Q: The target is a DUF4160 domain-containing protein from Cyanobacteriota: MSKVLEDRKNNLFIYIYSDDHLPPHVHVFVGRKKSRSDKDIKISIGNDAIAPEILAAHPKIKNTDIRKAWELVADHQDELLIKWEEIHGSEKMEKGDH

The starting antibody Fv, with heavy (HC) and light (LC) chains each numbered sequentially: VH: QVQLQESGPGLVKPSETLSLTCTVSGGSISVSLVHWTWIRQSPGKGLEWIGHILHNGSTNYNPSLKSRLTISIDTSKTQFSLKLSSVTAADTAIYYCVRIDFLLPQQIWGQGTMVTVSS VL: DIQMTQSPSSLSASVGDRVTITCQASQDISDYLNWYQQKPGKAPKLLIYDISNLQTGVPSRFSGSGSGTDFTFTISSLQPEDIATYFCQHSSWSGSAFGGGTKVEIK

Folding the sequences together gives this model.
Amino acid sequence: MSKVLEDRKNNLFIYIYSDDHLPPHVHVFVGRKKSRSDKDIKISIGNDAIAPEILAAHPKIKNTDIRKAWELVADHQDELLIKWEEIHGSEKMEKGDH
Amino acid sequence: QVQLQESGPGLVKPSETLSLTCTVSGGSISVSLVHWTWIRQSPGKGLEWIGHILHNGSTNYNPSLKSRLTISIDTSKTQFSLKLSSVTAADTAIYYCVRIDFLLPQQIWGQGTMVTVSS
Amino acid sequence: DIQMTQSPSSLSASVGDRVTITCQASQDISDYLNWYQQKPGKAPKLLIYDISNLQTGVPSRFSGSGSGTDFTFTISSLQPEDIATYFCQHSSWSGSAFGGGTKVEIK
Repeated sequence: MSKVLEDRKNNLFIYIYSDDHLPPHVHVFVGRKKSRSDKDIKISIGNDAIAPEILAAHPKIKNTDIRKAWELVADHQDELLIKWEEIHGSEKMEKGDH
Repeated sequence: QVQLQESGPGLVKPSETLSLTCTVSGGSISVSLVHWTWIRQSPGKGLEWIGHILHNGSTNYNPSLKSRLTISIDTSKTQFSLKLSSVTAADTAIYYCVRIDFLLPQQIWGQGTMVTVSS
Repeated sequence: DIQMTQSPSSLSASVGDRVTITCQASQDISDYLNWYQQKPGKAPKLLIYDISNLQTGVPSRFSGSGSGTDFTFTISSLQPEDIATYFCQHSSWSGSAFGGGTKVEIK
């Protein structure tokens, strides 16, 4: 599990888990993360053709924070995809990938 | 400009299935963070949220209607639909389809269609 | 199931009066609270989302406040064009429920 981006102004912290599977996605926390069981928002990263999607959101997280989390992911898609690939790329390579 | 239009029978017999279609024009239905929503309004119950569907087919339903309710989406036809089985007079209402954008909470409402449940 | 109890069911006030409508949720609903205006023969119009945020084009005389289970909608100075029915709504990512509505009339 790696913190890959933070937005201190909005109190948002983005993590990529090394054991997560496709599609490429992140876990966004409101405030500093203490454990994996903390409340999070799971957002698919998408790509230049596909916008991010909210995959799950803890029911106690404010709608305002869910929106800010989505916008943060959307504004940093390329960076987050690179970090996903750095964490998962060689372990996730398929034989037909290239 | 996105527009929504409800279509379907205005009269449905008791115990039958109410079926409505919402046609979306002027934009894509395959949009992230949009709830394609059904809401109804009756003199007796006021406004009632029925449920919604996302472009990937995920749904959430009003628990009071869930056992009789199906919402479906057809992205190739830019339509989403409502089926409510075993209707009674209590299902008589104006039915609205609504595009609810979660990001910038903007909403686009259809004109509404009156559905009467009567013999 | 989240139930929204809205009060009063109707009210009459003079032009220029401060109007207050309340909404109570059956449990804590975070910031998941919207307010709508509906004029006769028209679909509802979103005025306020997530407790206190005004939708684009909504006059500043409209405001919302509250937290937890208790929420308030205020018109600071009632205008003739504000004759309508007003609704609160719990609206989360996964579900929604409306209040019973408040009909506002001018004396």

A: All structures and binding effects here are computed predictions, not laboratory measurements.

Q: HC Phe102, in CDR-H3, packs against target Ile54, Asn63, Ile66 and Arg67, and its backbone hydrogen-bonds to Arg67. What is HC Phe102→Asp predicted to do to the interaction?

A: Loosen it sharply. No reliable pose emerges, probably because a small, charged carboxylate cannot replace a ring against two isoleucines.

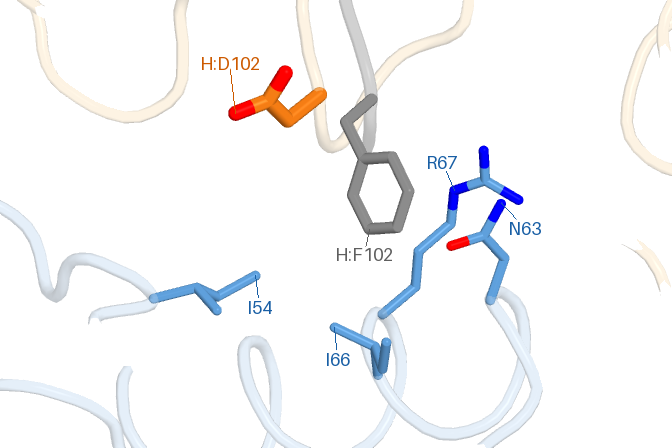
HC Phe102→Asp beside target Ile54, Asn63, Ile66 and Arg67, with the old side chain gray, the new one orange and target residues blue. Each close-up shows one of several predicted models, with close polar atoms joined by dashes; the discussion ignores those that don't recur across predictions.

Q: HC Leu33, in CDR-H1, rests on target Ile54 and Trp70. True or false: HC Leu33→Phe is predicted to favor binding.

A: False; it is predicted to disfavor binding. The ring reaches Trp70 but loses Ile54, suggesting that it fits between them less well than leucine.

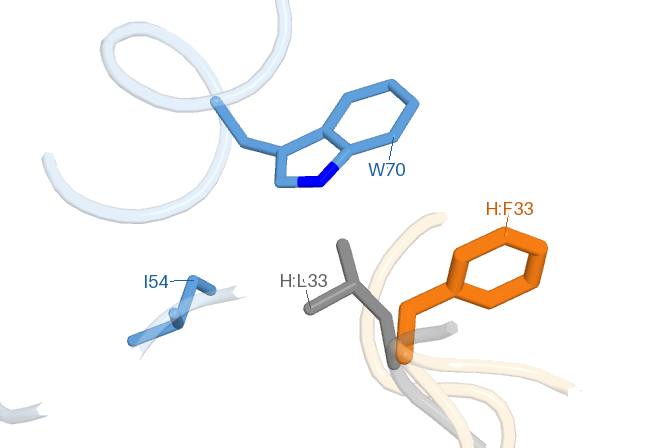
HC Leu33→Phe with target Ile54 and Trp70.

Q: HC Leu103, in CDR-H3, lies against target Trp70. Assume HC Leu103→Glu is introduced. Is binding predicted to drop?

A: Yes. Glutamate still touches Trp70, but its negative charge sits near target Glu71, and the two probably repel.

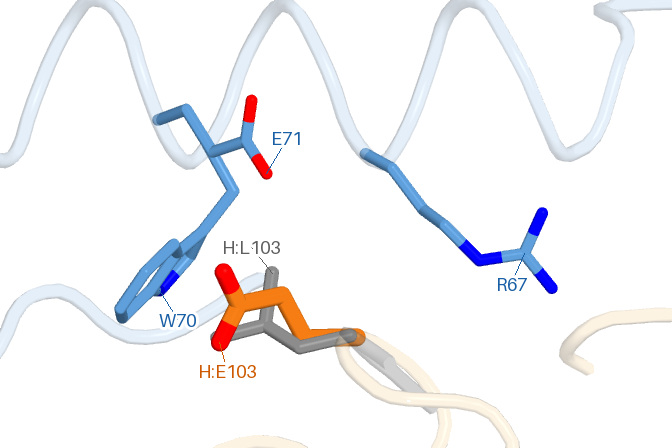
HC Leu103→Glu with target Arg67, Trp70 and Glu71.

Q: LC Asp31, in CDR-L1, contacts target Lys62 and Asn63 and hydrogen-bonds to the backbone of Asn63 and Thr64. Would LC Asp31→His bind less well than the template, our best design so far?

A: Yes, less well in the prediction, with no dependable pose. Aspartate probably caps the start of a target helix by accepting bonds from exposed backbone NH groups, a job that suits histidine poorly.

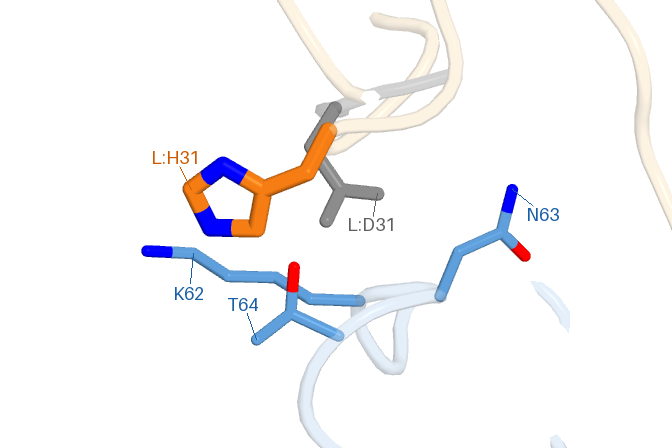
LC Asp31→His, laid onto the template's pose, with target Lys62, Asn63 and Thr64.

Q: What does LC Asp31→Leu do at that same hydrogen-bonded position?

A: It loosens the predicted interaction. Leucine touches only target Lys62, and its side chain cannot hydrogen-bond. LC Ser30 also picks up Lys62, apparently too little compensation.

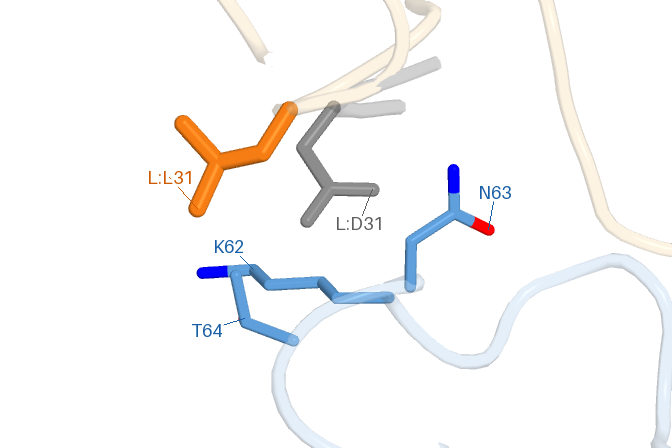
LC Asp31→Leu with target Lys62, Asn63 and Thr64.

Q: HC Pro105, in CDR-H3, just grazes target Arg67. True or false: HC Pro105→Val would favor binding.

A: True, as modelled, and this variant becomes the template. Valine also only grazes Arg67, so contacts don't explain the gain. Removing proline's constraint may let the loop settle better.

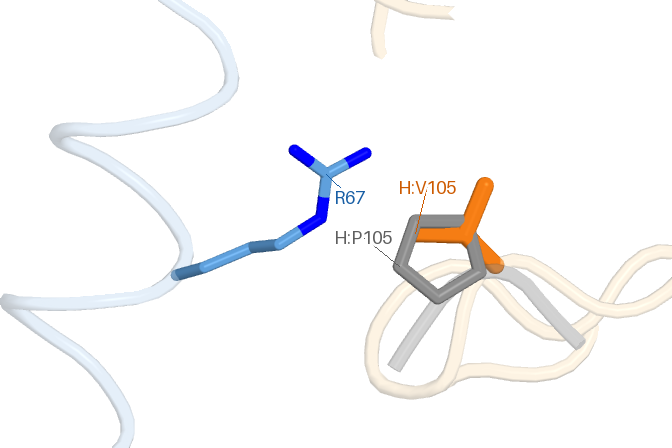
HC Pro105→Val with target Arg67.

Q: In this template, LC Asp31 keeps its contacts and also hydrogen-bonds to the target Thr64 side chain. With LC Asp31→Trp, is binding predicted to drop?

A: Yes, steeply. Tryptophan touches only target Lys62, and HC Phe102 loses target Ile54. Besides removing the hydrogen bonds, the large ring may shift the whole docking.

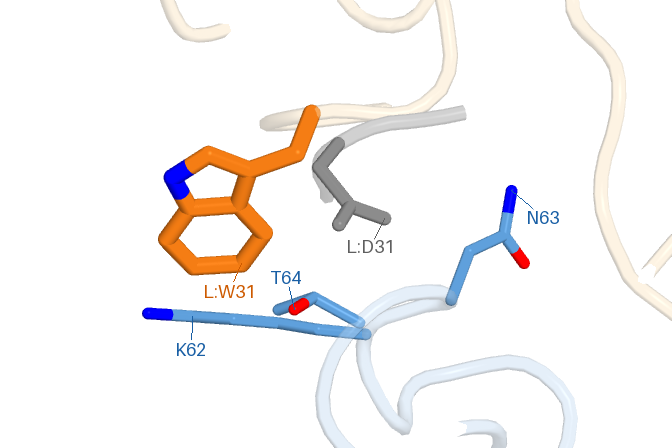
LC Asp31→Trp with target Lys62, Asn63 and Thr64.

Q: LC Asp50, in CDR-L2, hydrogen-bonds to target Asn63 and forms a salt bridge with Arg67. Would LC Asp50→Leu bind less well than the template?

A: Yes, far less well by prediction, and its placement is uncertain. A hydrocarbon side chain likely leaves both polar target residues without their partner.

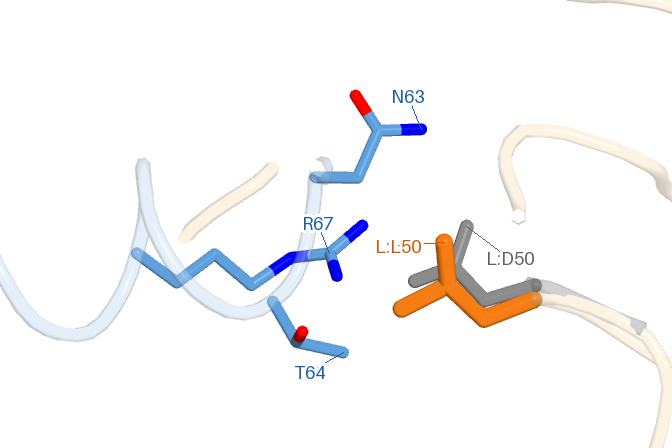
LC Asp50→Leu, laid onto the template's pose, with target Asn63, Thr64 and Arg67.

Q: Back to LC Asp31, bonded to target Asn63 and Thr64. Say what LC Asp31→Tyr does to the interaction.

A: It greatly loosens it in the model. As with tryptophan, only the contact with target Lys62 survives here, and HC Phe102 leaves target Ile54. The hydroxyl is presumably too far out to replace aspartate's bonds.

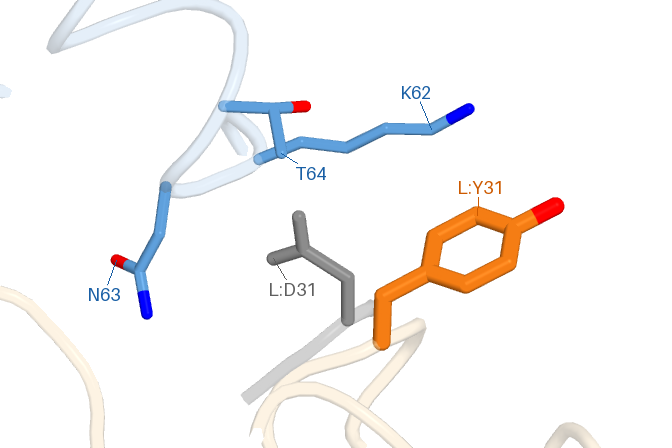
LC Asp31→Tyr with target Lys62, Asn63 and Thr64.

Q: HC Leu33 still spans target Ile54 and Trp70. True or false: HC Leu33→Val would favor binding.

A: False; predicted binding suffers badly. Valine keeps both partners, while HC Ser32 gains a hydrogen bond to the target Pro52 backbone and HC Leu103 reaches target Arg67. These contacts don't account for the loss, though the phenylalanine and valine results together suggest that leucine's particular shape matters.

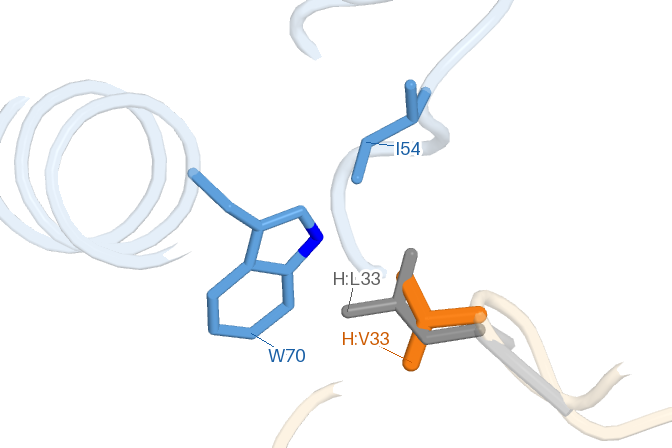
HC Leu33→Val with target Ile54 and Trp70.

Q: Assume LC Asp50→Asn replaces the partner of target Asn63 and Arg67. Is binding predicted to drop?

A: Yes, a long way, and no trustworthy pose is found. Asparagine keeps the size but loses the charge, so at this short length the salt bridge may be important.

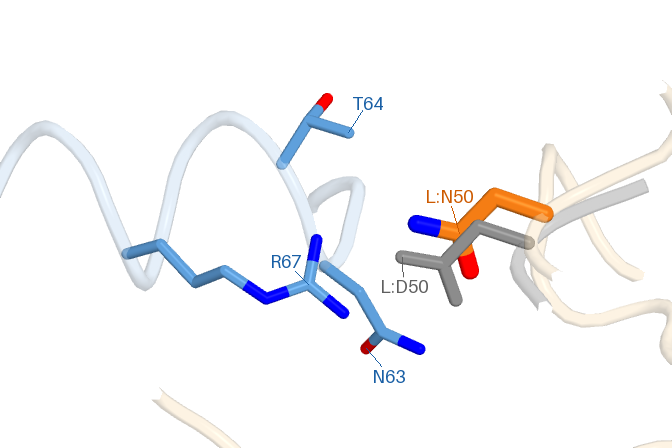
LC Asp50→Asn, laid onto the template's pose, with target Asn63, Thr64 and Arg67.

Q: Take LC Asp31→His again, at the position facing target Lys62, Asn63 and Thr64, now with HC Val105 present. Would it bind less well than the template?

A: Yes, the model puts it far behind. Histidine touches only target Lys62, and HC Phe102 loses target Ile54. Every replacement here is larger and lacks the carboxylate, so both size and chemistry may contribute.

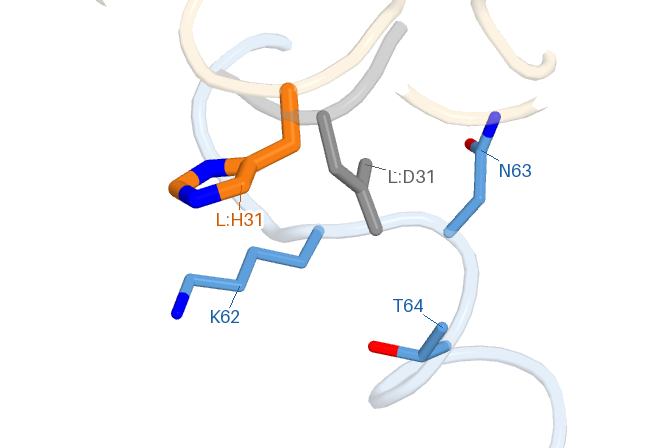
LC Asp31→His with target Lys62, Asn63 and Thr64.

Q: LC Tyr32, in CDR-L1, hydrogen-bonds to the backbone of target Pro59 and Ile61 and packs against those two, Lys62 and Asn63. What does LC Tyr32→His do?

A: It tightens the predicted interaction and is carried forward. Histidine touches fewer residues, but keeps the Ile61 backbone bond and the packing on Asn63, and adds a hydrogen bond to Asn63. A compact polar ring may fit better where this target loop meets the helix.

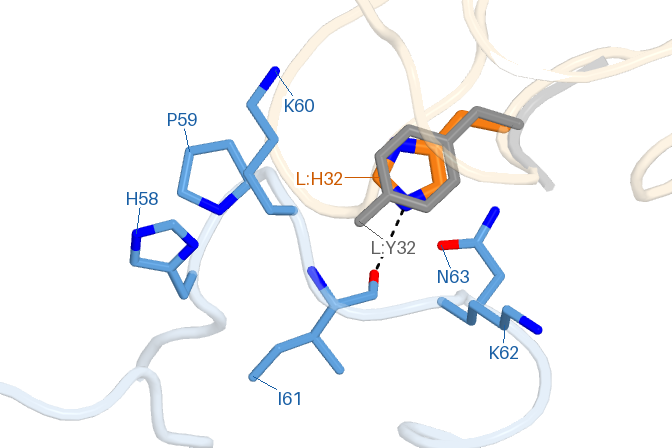
LC Tyr32→His with target His58, Pro59, Lys60, Ile61, Lys62 and Asn63.

Q: HC Phe102 sits among target Ile54, Asn63, Ile66 and Arg67. True or false: HC Phe102→Tyr would favor binding.

A: False; predicted binding is essentially unaffected, so phenylalanine stays. Tyrosine preserves the contacts and adds a hydrogen bond to Asn63. The ring seems to do the work, and the new bond may merely repay the cost of taking a hydroxyl out of water.

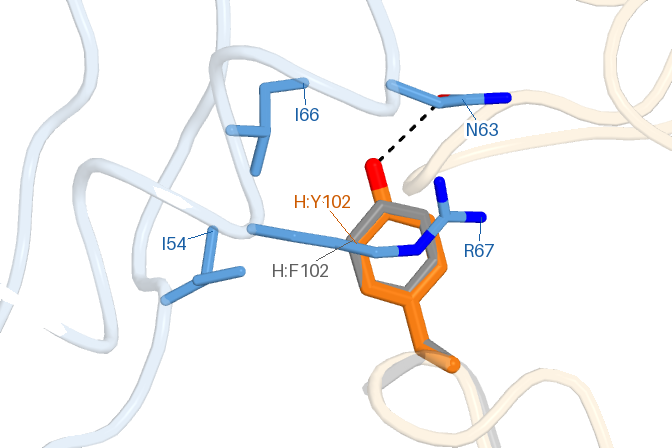
HC Phe102→Tyr with target Ile54, Asn63, Ile66 and Arg67.

Q: LC Asp28, in CDR-L1, hydrogen-bonds through its backbone to target Lys60. Assume LC Asp28→Asn is introduced. Is binding predicted to drop?

A: No, it is predicted to stay level, and the template is unchanged. The backbone bond persists, and the charge appears to matter little.

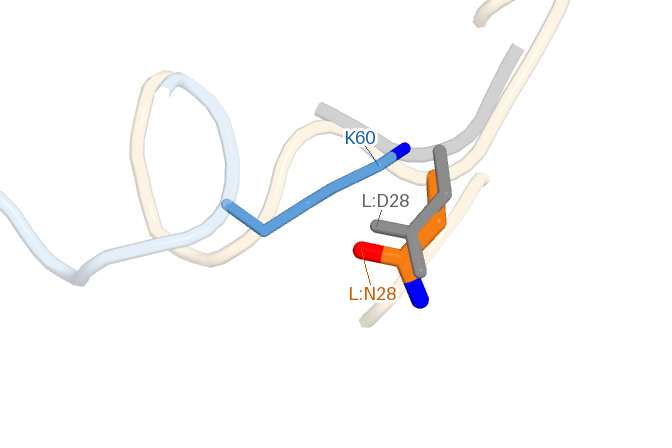
LC Asp28→Asn with target Lys60.

Q: Would LC Asp28→Glu, at that same contact with target Lys60, bind less well than the template?

A: No, about as well in the model, and it is not kept. Glutamate only brushes Lys60, so even the backbone bond looks dispensable.

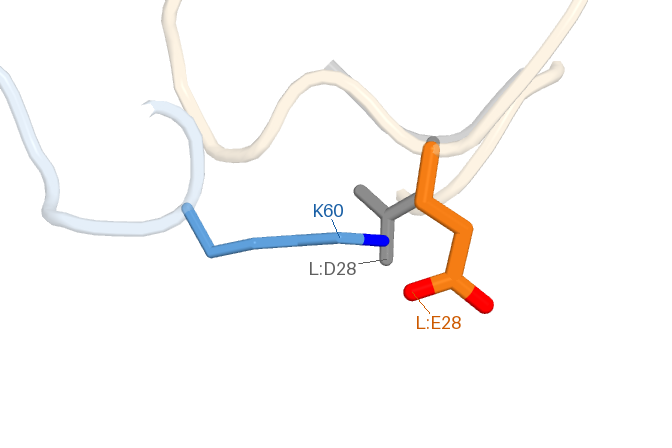
LC Asp28→Glu with target Lys60.

Q: LC Asp50 still links target Asn63 and Arg67. Say what LC Asp50→Gln does to the interaction.

A: Nothing notable; the predicted interaction holds, and aspartate stays. Glutamine hydrogen-bonds to Arg67 but gives up Asn63, and HC Phe102 loses target Ile54. A charge is therefore not always needed. Glutamine may reach where asparagine cannot, although this template also has LC His32, which clouds the comparison.

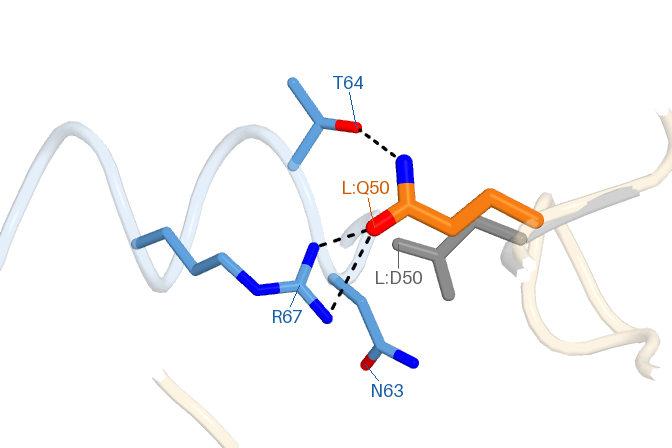
LC Asp50→Gln with target Asn63, Thr64 and Arg67.

Q: LC Ser30, in CDR-L1, touches target Lys60 and hydrogen-bonds to its backbone. True or false: LC Ser30→Leu would favor binding.

A: True, according to the prediction, and it becomes the template. Leucine trades that bond for packing along target Lys60, Ile61 and Lys62, while LC Asp31 regains a hydrogen bond to target Thr64. Lysines have long hydrocarbon stems, which probably help make this loop a good surface for leucine.

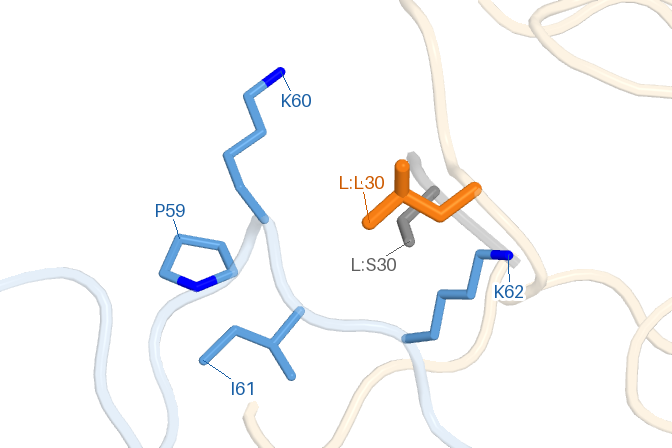
LC Ser30→Leu with target Pro59, Lys60, Ile61 and Lys62.

Q: Which design is best overall?

A: The one with HC Pro105→Val + LC Tyr32→His + LC Ser30→Leu, predicted to bind far better than the start, with a confidently modelled interface: VH: QVQLQESGPGLVKPSETLSLTCTVSGGSISVSLVHWTWIRQSPGKGLEWIGHILHNGSTNYNPSLKSRLTISIDTSKTQFSLKLSSVTAADTAIYYCVRIDFLLVQQIWGQGTMVTVSS VL: DIQMTQSPSSLSASVGDRVTITCQASQDILDHLNWYQQKPGKAPKLLIYDISNLQTGVPSRFSGSGSGTDFTFTISSLQPEDIATYFCQHSSWSGSAFGGGTKVEIK

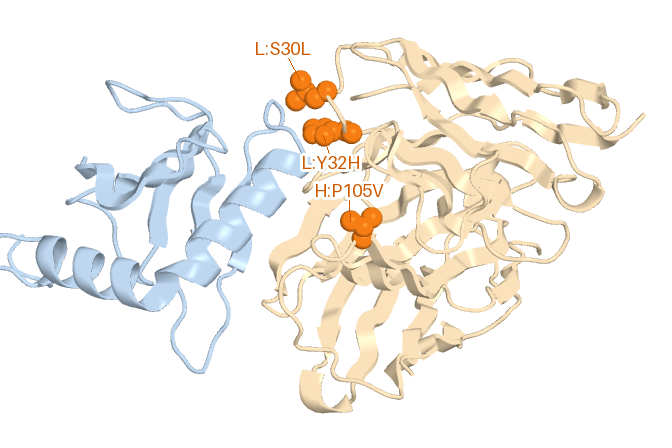
The final complex, with the target pale blue, the binder pale orange and side chains that differ from the start as orange spheres.

Q: What does this target want from a binder?

A: The predictions favor nonpolar cover for target Ile54, Ile66 and Trp70: phenylalanine or tyrosine at HC 102, and leucine at HC 33 and HC 103. Valine is preferred to proline at HC 105, where it finally packs on target Arg67.

At the start of the target helix, they favor aspartate at LC 31, and aspartate or possibly glutamine at LC 50 to engage Arg67. Along the preceding loop, they prefer leucine at LC 30 and histidine at LC 32, which ends up bonding to the Ile61 backbone and packing on Asn63. LC 28 is tolerant. HC Ser32 and His55 bond to target Glu53, LC Ser91 bonds to Asn63, and LC Trp93 covers Ile54 and Ala57, but those positions are untested.

The predictions argue against acidic residues at HC 102 or HC 103, resizing HC Leu33, bulkier residues at LC 31, and leucine or asparagine at LC 50.